Side-chain edits in a minibinder against a molybdopterin synthase sulfur carrier

The target is the sulfur carrier subunit of molybdopterin synthase from Companilactobacillus, a small protein that delivers sulfur during molybdenum cofactor synthesis. The site is a hydrophobic patch of strands and loops, bordered by glutamates and exposed backbone.

Target sequence: MRIKLFSVLAEKIGPTIELDLPETFTAQNILERIKSLHPDYEDVLDQSLVAVNEEYTNDEKISLESVDEIAIIPPVSGG

Starting minibinder, 82 residues: MSAGERRRQERRVVRLYLEALETLQELVAGGDLDISEMETERIIEPAAFRRFLSRQIEEFKDSPNPAKREAARFFERLLRQV

This is the structural model for those sequences.
Amino acid sequence: MRIKLFSVLAEKIGPTIELDLPETFTAQNILERIKSLHPDYEDVLDQSLVAVNEEYTNDEKISLESVDEIAIIPPVSGG
Amino acid sequence: MSAGERRRQERRVVRLYLEALETLQELVAGGDLDISEMETERIIEPAAFRRFLSRQIEEFKDSPNPAKREAARFFERLLRQV
Repeated sequence: MRIKLFSVLAEKIGPTIELDLPETFTAQNILERIKSLHPDYEDVLDQSLVAVNEEYTNDEKISLESVDEIAIIPPVSGG
Repeated sequence: MSAGERRRQERRVVRLYLEALETLQELVAGGDLDISEMETERIIEPAAFRRFLSRQIEEFKDSPNPAKREAARFFERLLRQV
């Protein structure tokens, strides 16, 4: 599953990443997977928003089959 | 407004915001904008997004950089959809 990254995440990790997601997952599971691959960005990722199919989500269970697009939006720096 | 209408409005705002972020990211990739100048916020409501777009337009519309001026015109089109 391709995931779009923005701002500092796009600069440091890349504008997109590929994750193998299970048949059912939450937005928090996505963040956990990225933190596992890039532990130096834990604080940024902990404060990031996850949008699935143009909707912010957190703990709702999502079927992989229903996903069109995933984006991670990092927090406002100094904001 | 019904809960369904509010949810549809919020999805539209998030969609347009992601389009704006992609445009900003293209400017960064092209060397037209420094990554430190790329603003991100928690935006969900139309009013917050209108303020975000207005700031970007004001910053870019009179820039000597033609890519920024083009982005400002695109942001004006997005603003009309909010």

The binder's first helix lies across target Phe6 and Ile73 and presents arginines to target Glu54 and Glu55. A following binder loop runs past target Ser7, Pro74 and Tyr56. All structures and outcomes here come from comparing computed predictions, and none is measured. Each candidate edits the current lead, the best binder design so far, which is initially the starting sequence.

The R7M variant is predicted to associate with the target about as readily as the current lead. Binder Arg7 forms a salt bridge with target Glu55, which the neutral methionine only grazes. That charge pair seems dispensable, but the edit brings no advantage and is set aside.

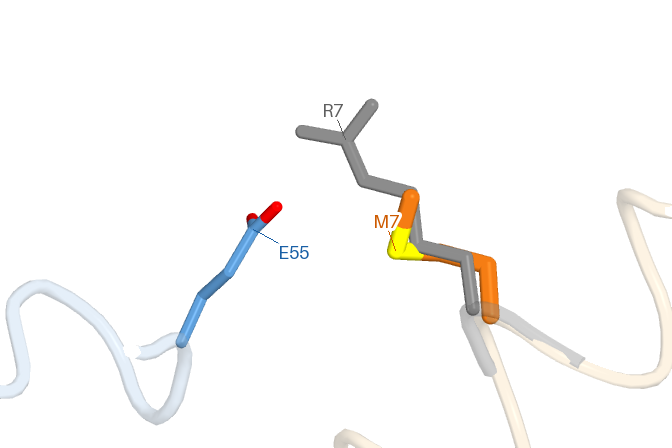
R7M beside target Glu55, with the old side chain gray, the new one orange and target residues blue. These views use one predicted model apiece and draw its polar contacts as dashes; some don't hold up in repeat predictions, and the text doesn't count them.

If I44D goes ahead, the current lead is expected to be outperformed. Both isoleucine and aspartate at this loop position rest against target Tyr56. Elsewhere, binder Arg11, Gln25 and Arg42 gain contacts with target Glu54, Ala10 and Tyr56, respectively, while binder Tyr17 eases off target Ile73. The benefit may come from this wider settling of the interface. I44D is carried forward.

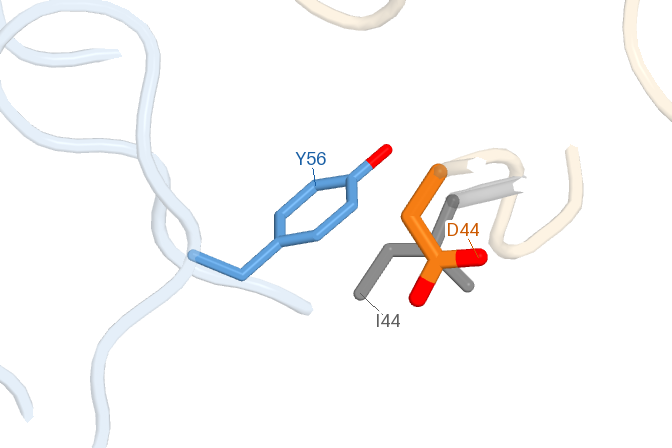
I44D beside target Tyr56.

The next candidate carries L21D, and its predicted affinity falls far below that of the current lead. Binder Leu21 sits on the helix against target Phe6 and Ile73. With aspartate, the binder cannot be placed reliably, so there are no new contacts to read. Burying a charge against these nonpolar side chains is probably costly, and leucine stays.

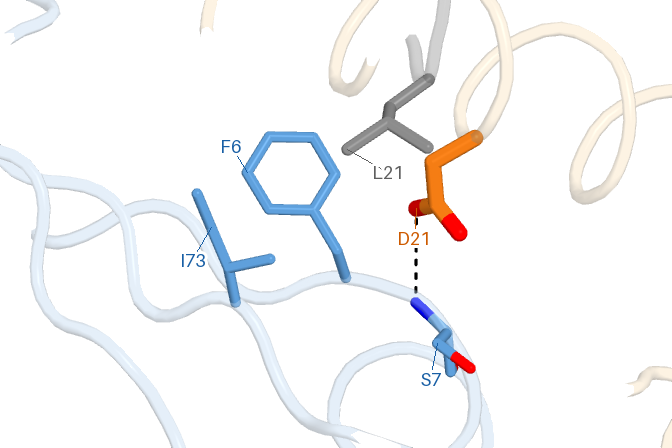
L21D with target Phe6, Ser7 and Ile73.

With L18Y/E22W, the binder is modelled to bind much less avidly. On the helix, Tyr18 keeps the leucine's contacts with target Phe6 and Ala71 but trades Ile73 for Glu69. Binder Trp22 loses the glutamate's salt bridge to target Lys4 and hardly reaches Phe6. Poorly fitting rings or the lost charge pair could be responsible, and the two edits cannot be judged separately. Neither is kept.

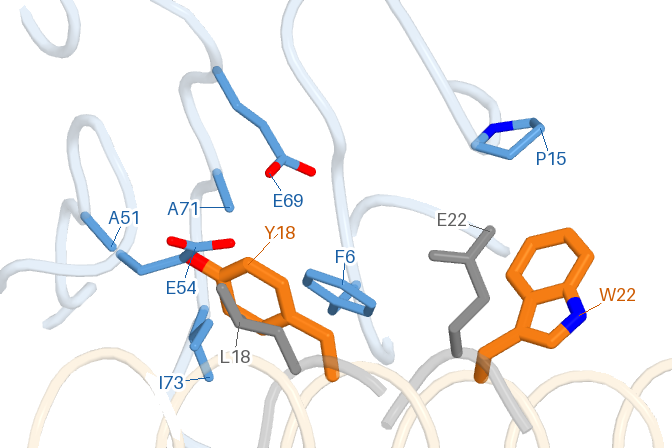
L18Y/E22W with target residues including Phe6, Glu69, Ala71 and Ile73.

Here is the call for Q25N: predicted binding is up. In the current lead, helix residue Gln25 touches target Phe6 and Ala10 and hydrogen-bonds to the backbone of Ser7. Asparagine, one methylene shorter, gives up Ala10, keeps Phe6 and bonds to the backbone of both target Leu5 and Ser7. The shorter reach appears to suit this stretch of backbone, and Q25N joins the current lead.

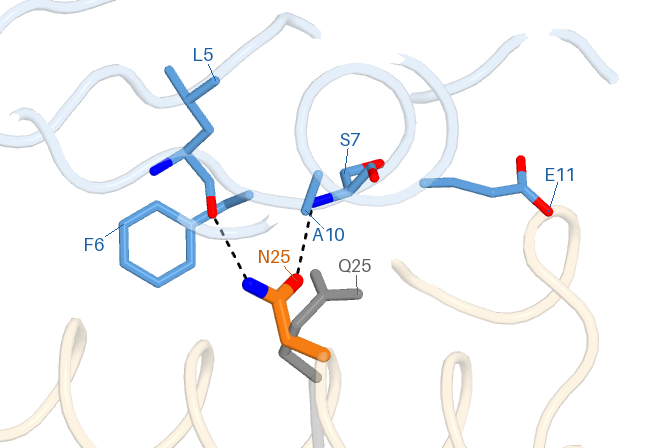
Q25N with target Leu5, Phe6, Ser7, Ala10 and Glu11.

The R42P variant is predicted to associate less readily than the current lead. Binder Arg42, in the loop, lies against target Leu49 and Tyr56, whereas proline reaches only Leu49. Binder Ile35 also loses touch with target Val8. Lost packing or proline's restricted backbone may explain the decline, and arginine is retained.

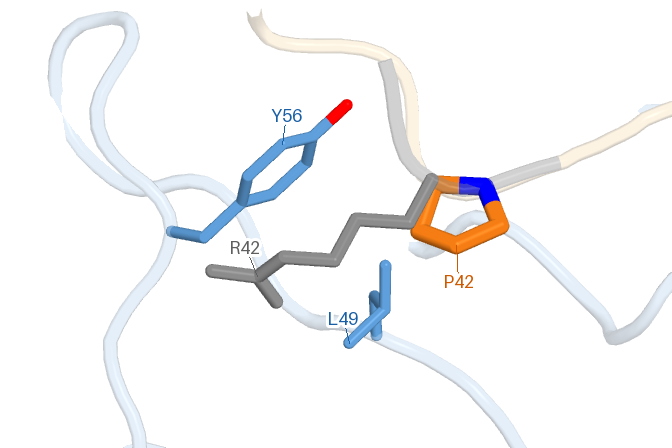
R42P with target Leu49 and Tyr56.

If R42Y is made instead, the current lead is expected to be matched. Tyrosine touches both target Leu49 and Tyr56, as arginine does. Read alongside proline, this suggests that spanning those residues matters more than carrying a positive charge. The current lead is unchanged.

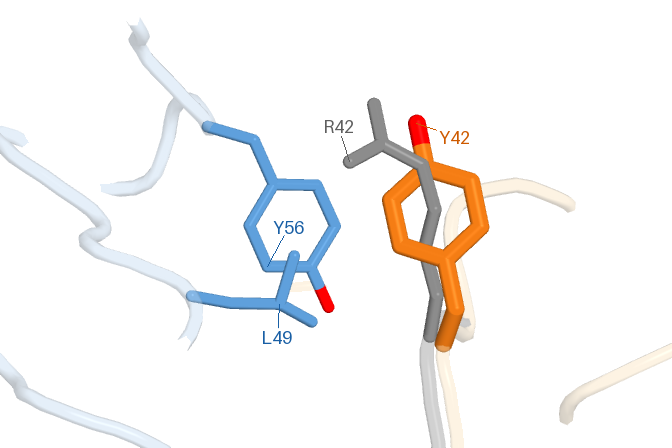
R42Y with target Leu49 and Tyr56.

For the candidate R15K/T40S, computed affinity is greatly decreased. On the helix, Lys15 touches target Glu54 just as arginine does. In the loop, binder Thr40 rests on target Ile73 and hydrogen-bonds to the backbone of Pro74. Ser40 keeps that bond and adds others to the backbone of target Pro75 and Val76, but lacks threonine's methyl group and loses Ile73. That loss is a plausible cause, although this pair alone cannot establish it. Both edits are dropped.

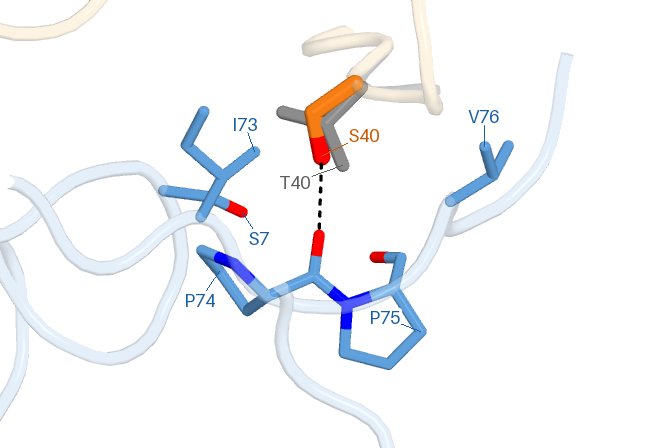
T40S with target Ser7, Ile73, Pro74, Pro75 and Val76.

With E10D, the prediction is that the binder may well bind just as before. Helix residue Glu10 only brushes target Glu54, and aspartate has no lasting contact. Binder Gln9 picks up target Glu55 and Tyr56 while binder Arg7 loses its salt bridge, shifts that may offset each other. The edit is not adopted.

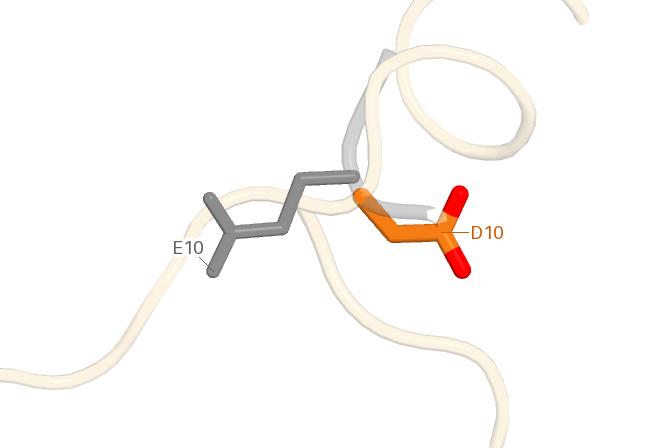
E10D on the binder, with no target residue near enough to be drawn.

The call for Y17F/L21F is that predicted binding is sharply down. Binder Tyr17 only skims target Tyr56 and Ile73, while Leu21, a helical turn away, sits on target Phe6 and Ile73. The edits remove a hydroxyl at 17 and add bulk at 21, and no dependable arrangement of the complex emerges. Crowding at 21 is possible, but there are no contacts to confirm it. The current lead stands.

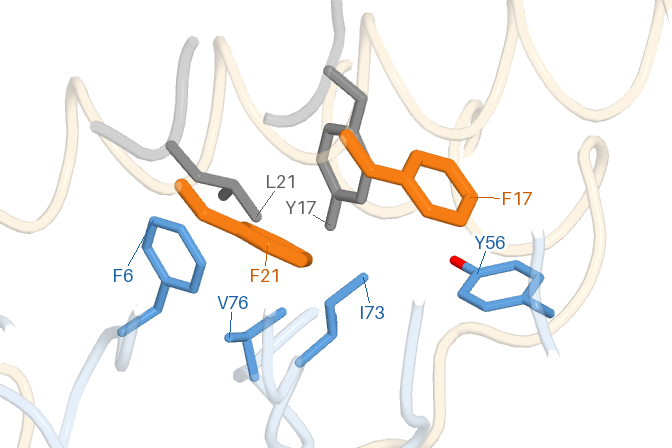
Y17F/L21F with target Phe6, Tyr56, Ile73 and Val76.

The I35R variant is modelled to associate about as readily as the current lead. At this loop position, arginine preserves isoleucine's contacts with target Ser7, Val8 and Glu11 and adds a salt bridge to Glu11. The cost of ordering and desolvating a long charged side chain may cancel what the bridge provides. The edit is not carried forward.

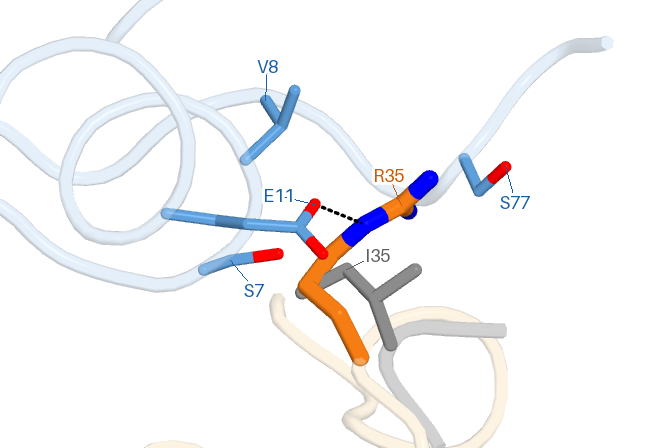
I35R with target Ser7, Val8, Glu11 and Ser77.

If R11G/L21E goes ahead, the current lead is expected to be the better binder by far. Glycine gives up binder Arg11's salt bridge to target Glu55 and most of its contact with Glu54, and it may also loosen the helix. Binder Glu21 puts a charge against target Phe6 and loses Ile73. Either edit could do the damage, and a new salt bridge from binder Arg15 to target Glu54 does not make up for it. The pair is discarded.

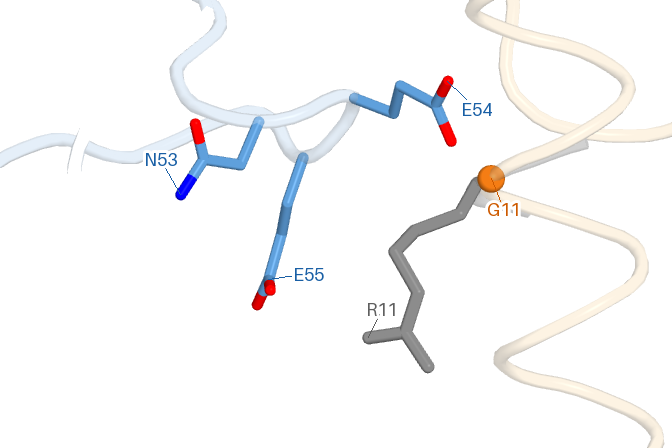
R11G with target Asn53, Glu54 and Glu55.

With T40A on the binder, predicted affinity drops steeply. Alanine loses both the packing on target Ile73 and the hydrogen bond to the Pro74 backbone, making a main-chain bond to target Val76 instead. This single edit points to threonine's side chain as an important part of the interface, and Thr40 stays.

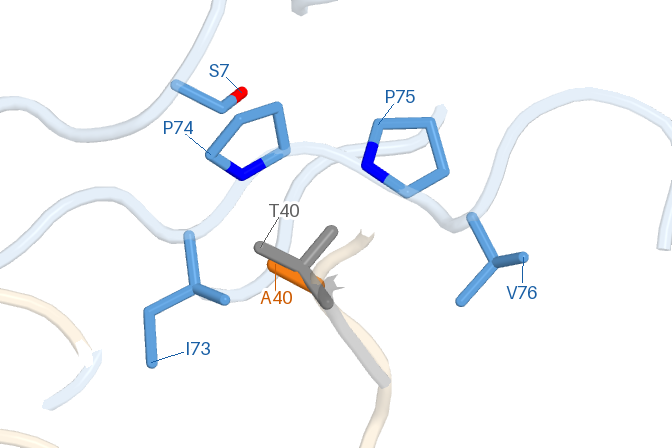
T40A with target Ser7, Ile73, Pro74, Pro75 and Val76.

With V28R, the binder is predicted to bind less avidly. Helix residue Val28 scarcely meets target Glu11, while arginine lies against it without forming a salt bridge. Binder Tyr17 also gains contact with target Ile73. These contacts do not explain the decline, and the edit is left out.

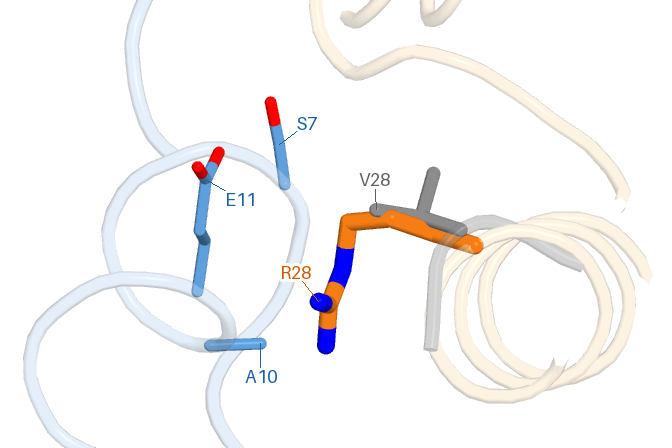
V28R with target Ser7, Ala10 and Glu11.

Here is the call for R7K: computed binding is flat. Lysine lies against target Glu55 and preserves the salt bridge. Since methionine also makes little difference, this helix position appears tolerant. The current lead keeps Arg7.

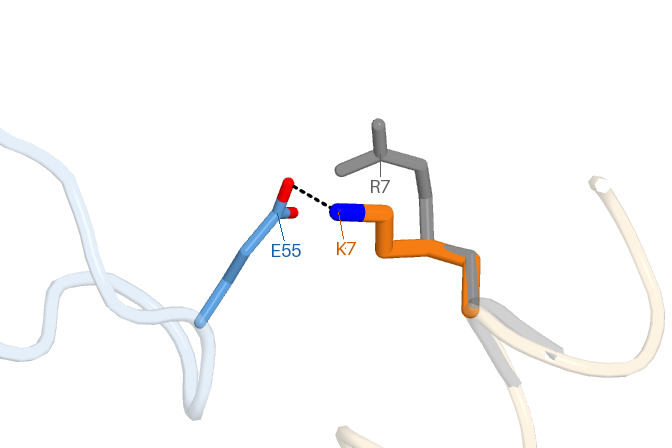
R7K beside target Glu55.

The R15K variant, now on its own, is predicted to associate about as readily as the current lead. Lysine and arginine both rest on target Glu54, and arginine is retained. This suggests that T40S accounts for the large loss with R15K/T40S, despite its extra hydrogen bonds.

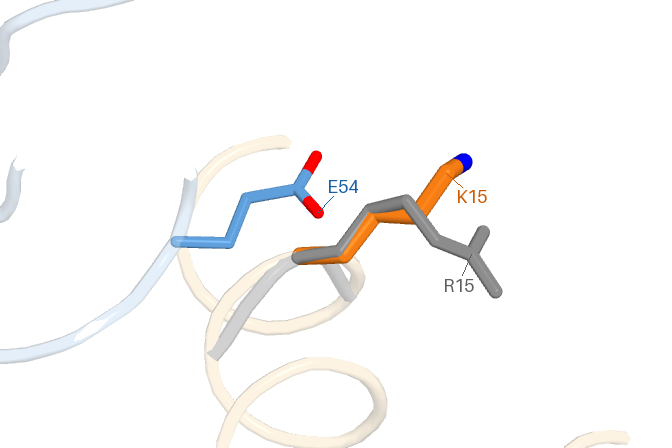
R15K beside target Glu54.

If T40V is made, the current lead is expected to remain the better binder. Valine resembles threonine in shape but has no hydroxyl. It loses the bond to the target Pro74 backbone and only lightly touches target Ser7, Ile73, Pro74 and Val76. The penalty is smaller than with alanine, and the position seems to need threonine's hydroxyl and methyl together. The edit is dropped.

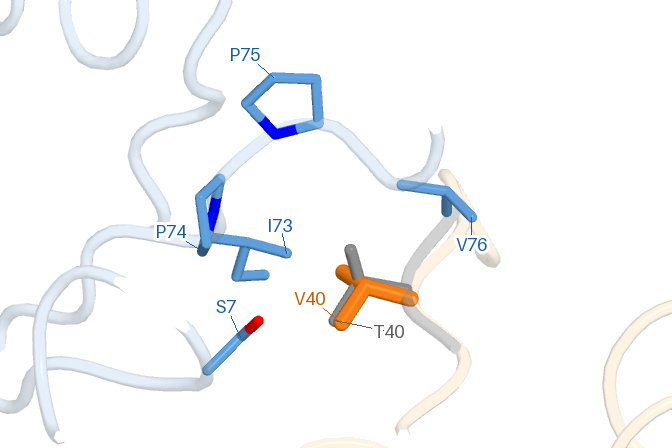
T40V with target Ser7, Ile73, Pro74, Pro75 and Val76.

For the candidate E10R/I35V, predicted affinity is increased. Binder Arg10 makes no persistent target contact, Val35 keeps isoleucine's contacts with target Ser7, Val8 and Glu11, and binder Arg11 loses its salt bridge to target Glu55. The contacts therefore leave the gain unexplained. A more positive helix may suit the nearby target glutamates, or valine may fit more neatly, but neither edit is tested alone. Both are carried forward.

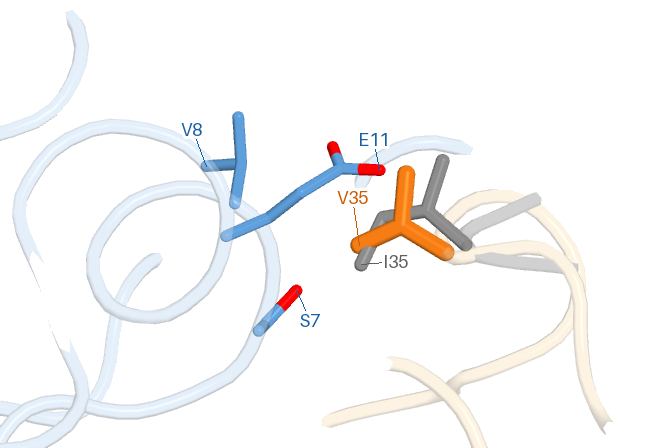
I35V with target Ser7, Val8 and Glu11.

The best design overall carries E10R/Q25N/I35V/I44D. It is predicted to bind far better than the start, and its interface is modelled with confidence.

Final sequence: MSAGERRRQRRRVVRLYLEALETLNELVAGGDLDVSEMETERIDEPAAFRRFLSRQIEEFKDSPNPAKREAARFFERLLRQV

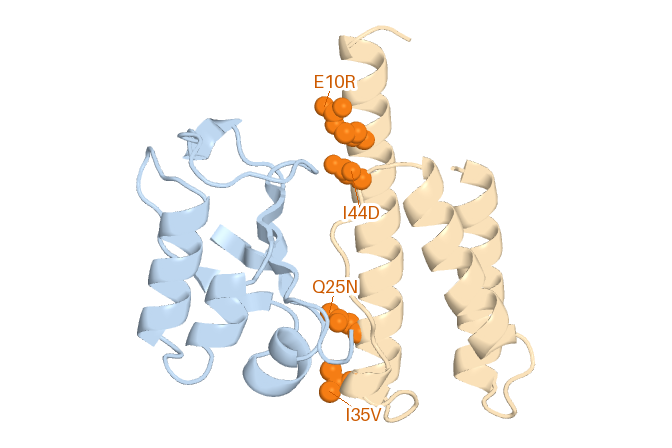
The final complex, with the target pale blue, the binder pale orange and the side chains that differ from the start as orange spheres.

Against this target, the predictions favor leucines at binder positions 18 and 21 over target Phe6 and Ile73, with binder Glu22 alongside pairing with target Lys4, although 18 and 22 are only tested together. Around that patch they favor short polar side chains that reach the target's backbone: Asn25 for target Leu5 and Ser7, and Thr40 for target Pro74, where it also covers Ile73. Near target Tyr56, they prefer aspartate to isoleucine at binder position 44, and a side chain at 42 long enough to touch target Leu49 as well. Binder Arg10 and Val35 are favored as a pair.

The predictions argue against a negative charge at binder position 21, the tested pairs of aromatic edits over the hydrophobic patch, proline at 42, arginine at 28, and serine, alanine or valine at 40. Removing the salt bridge at 7 or adding one at 35 changes little, so close hydrophobic fit and well-placed bonds to the target's backbone appear to matter more than extra charge pairs at the rim.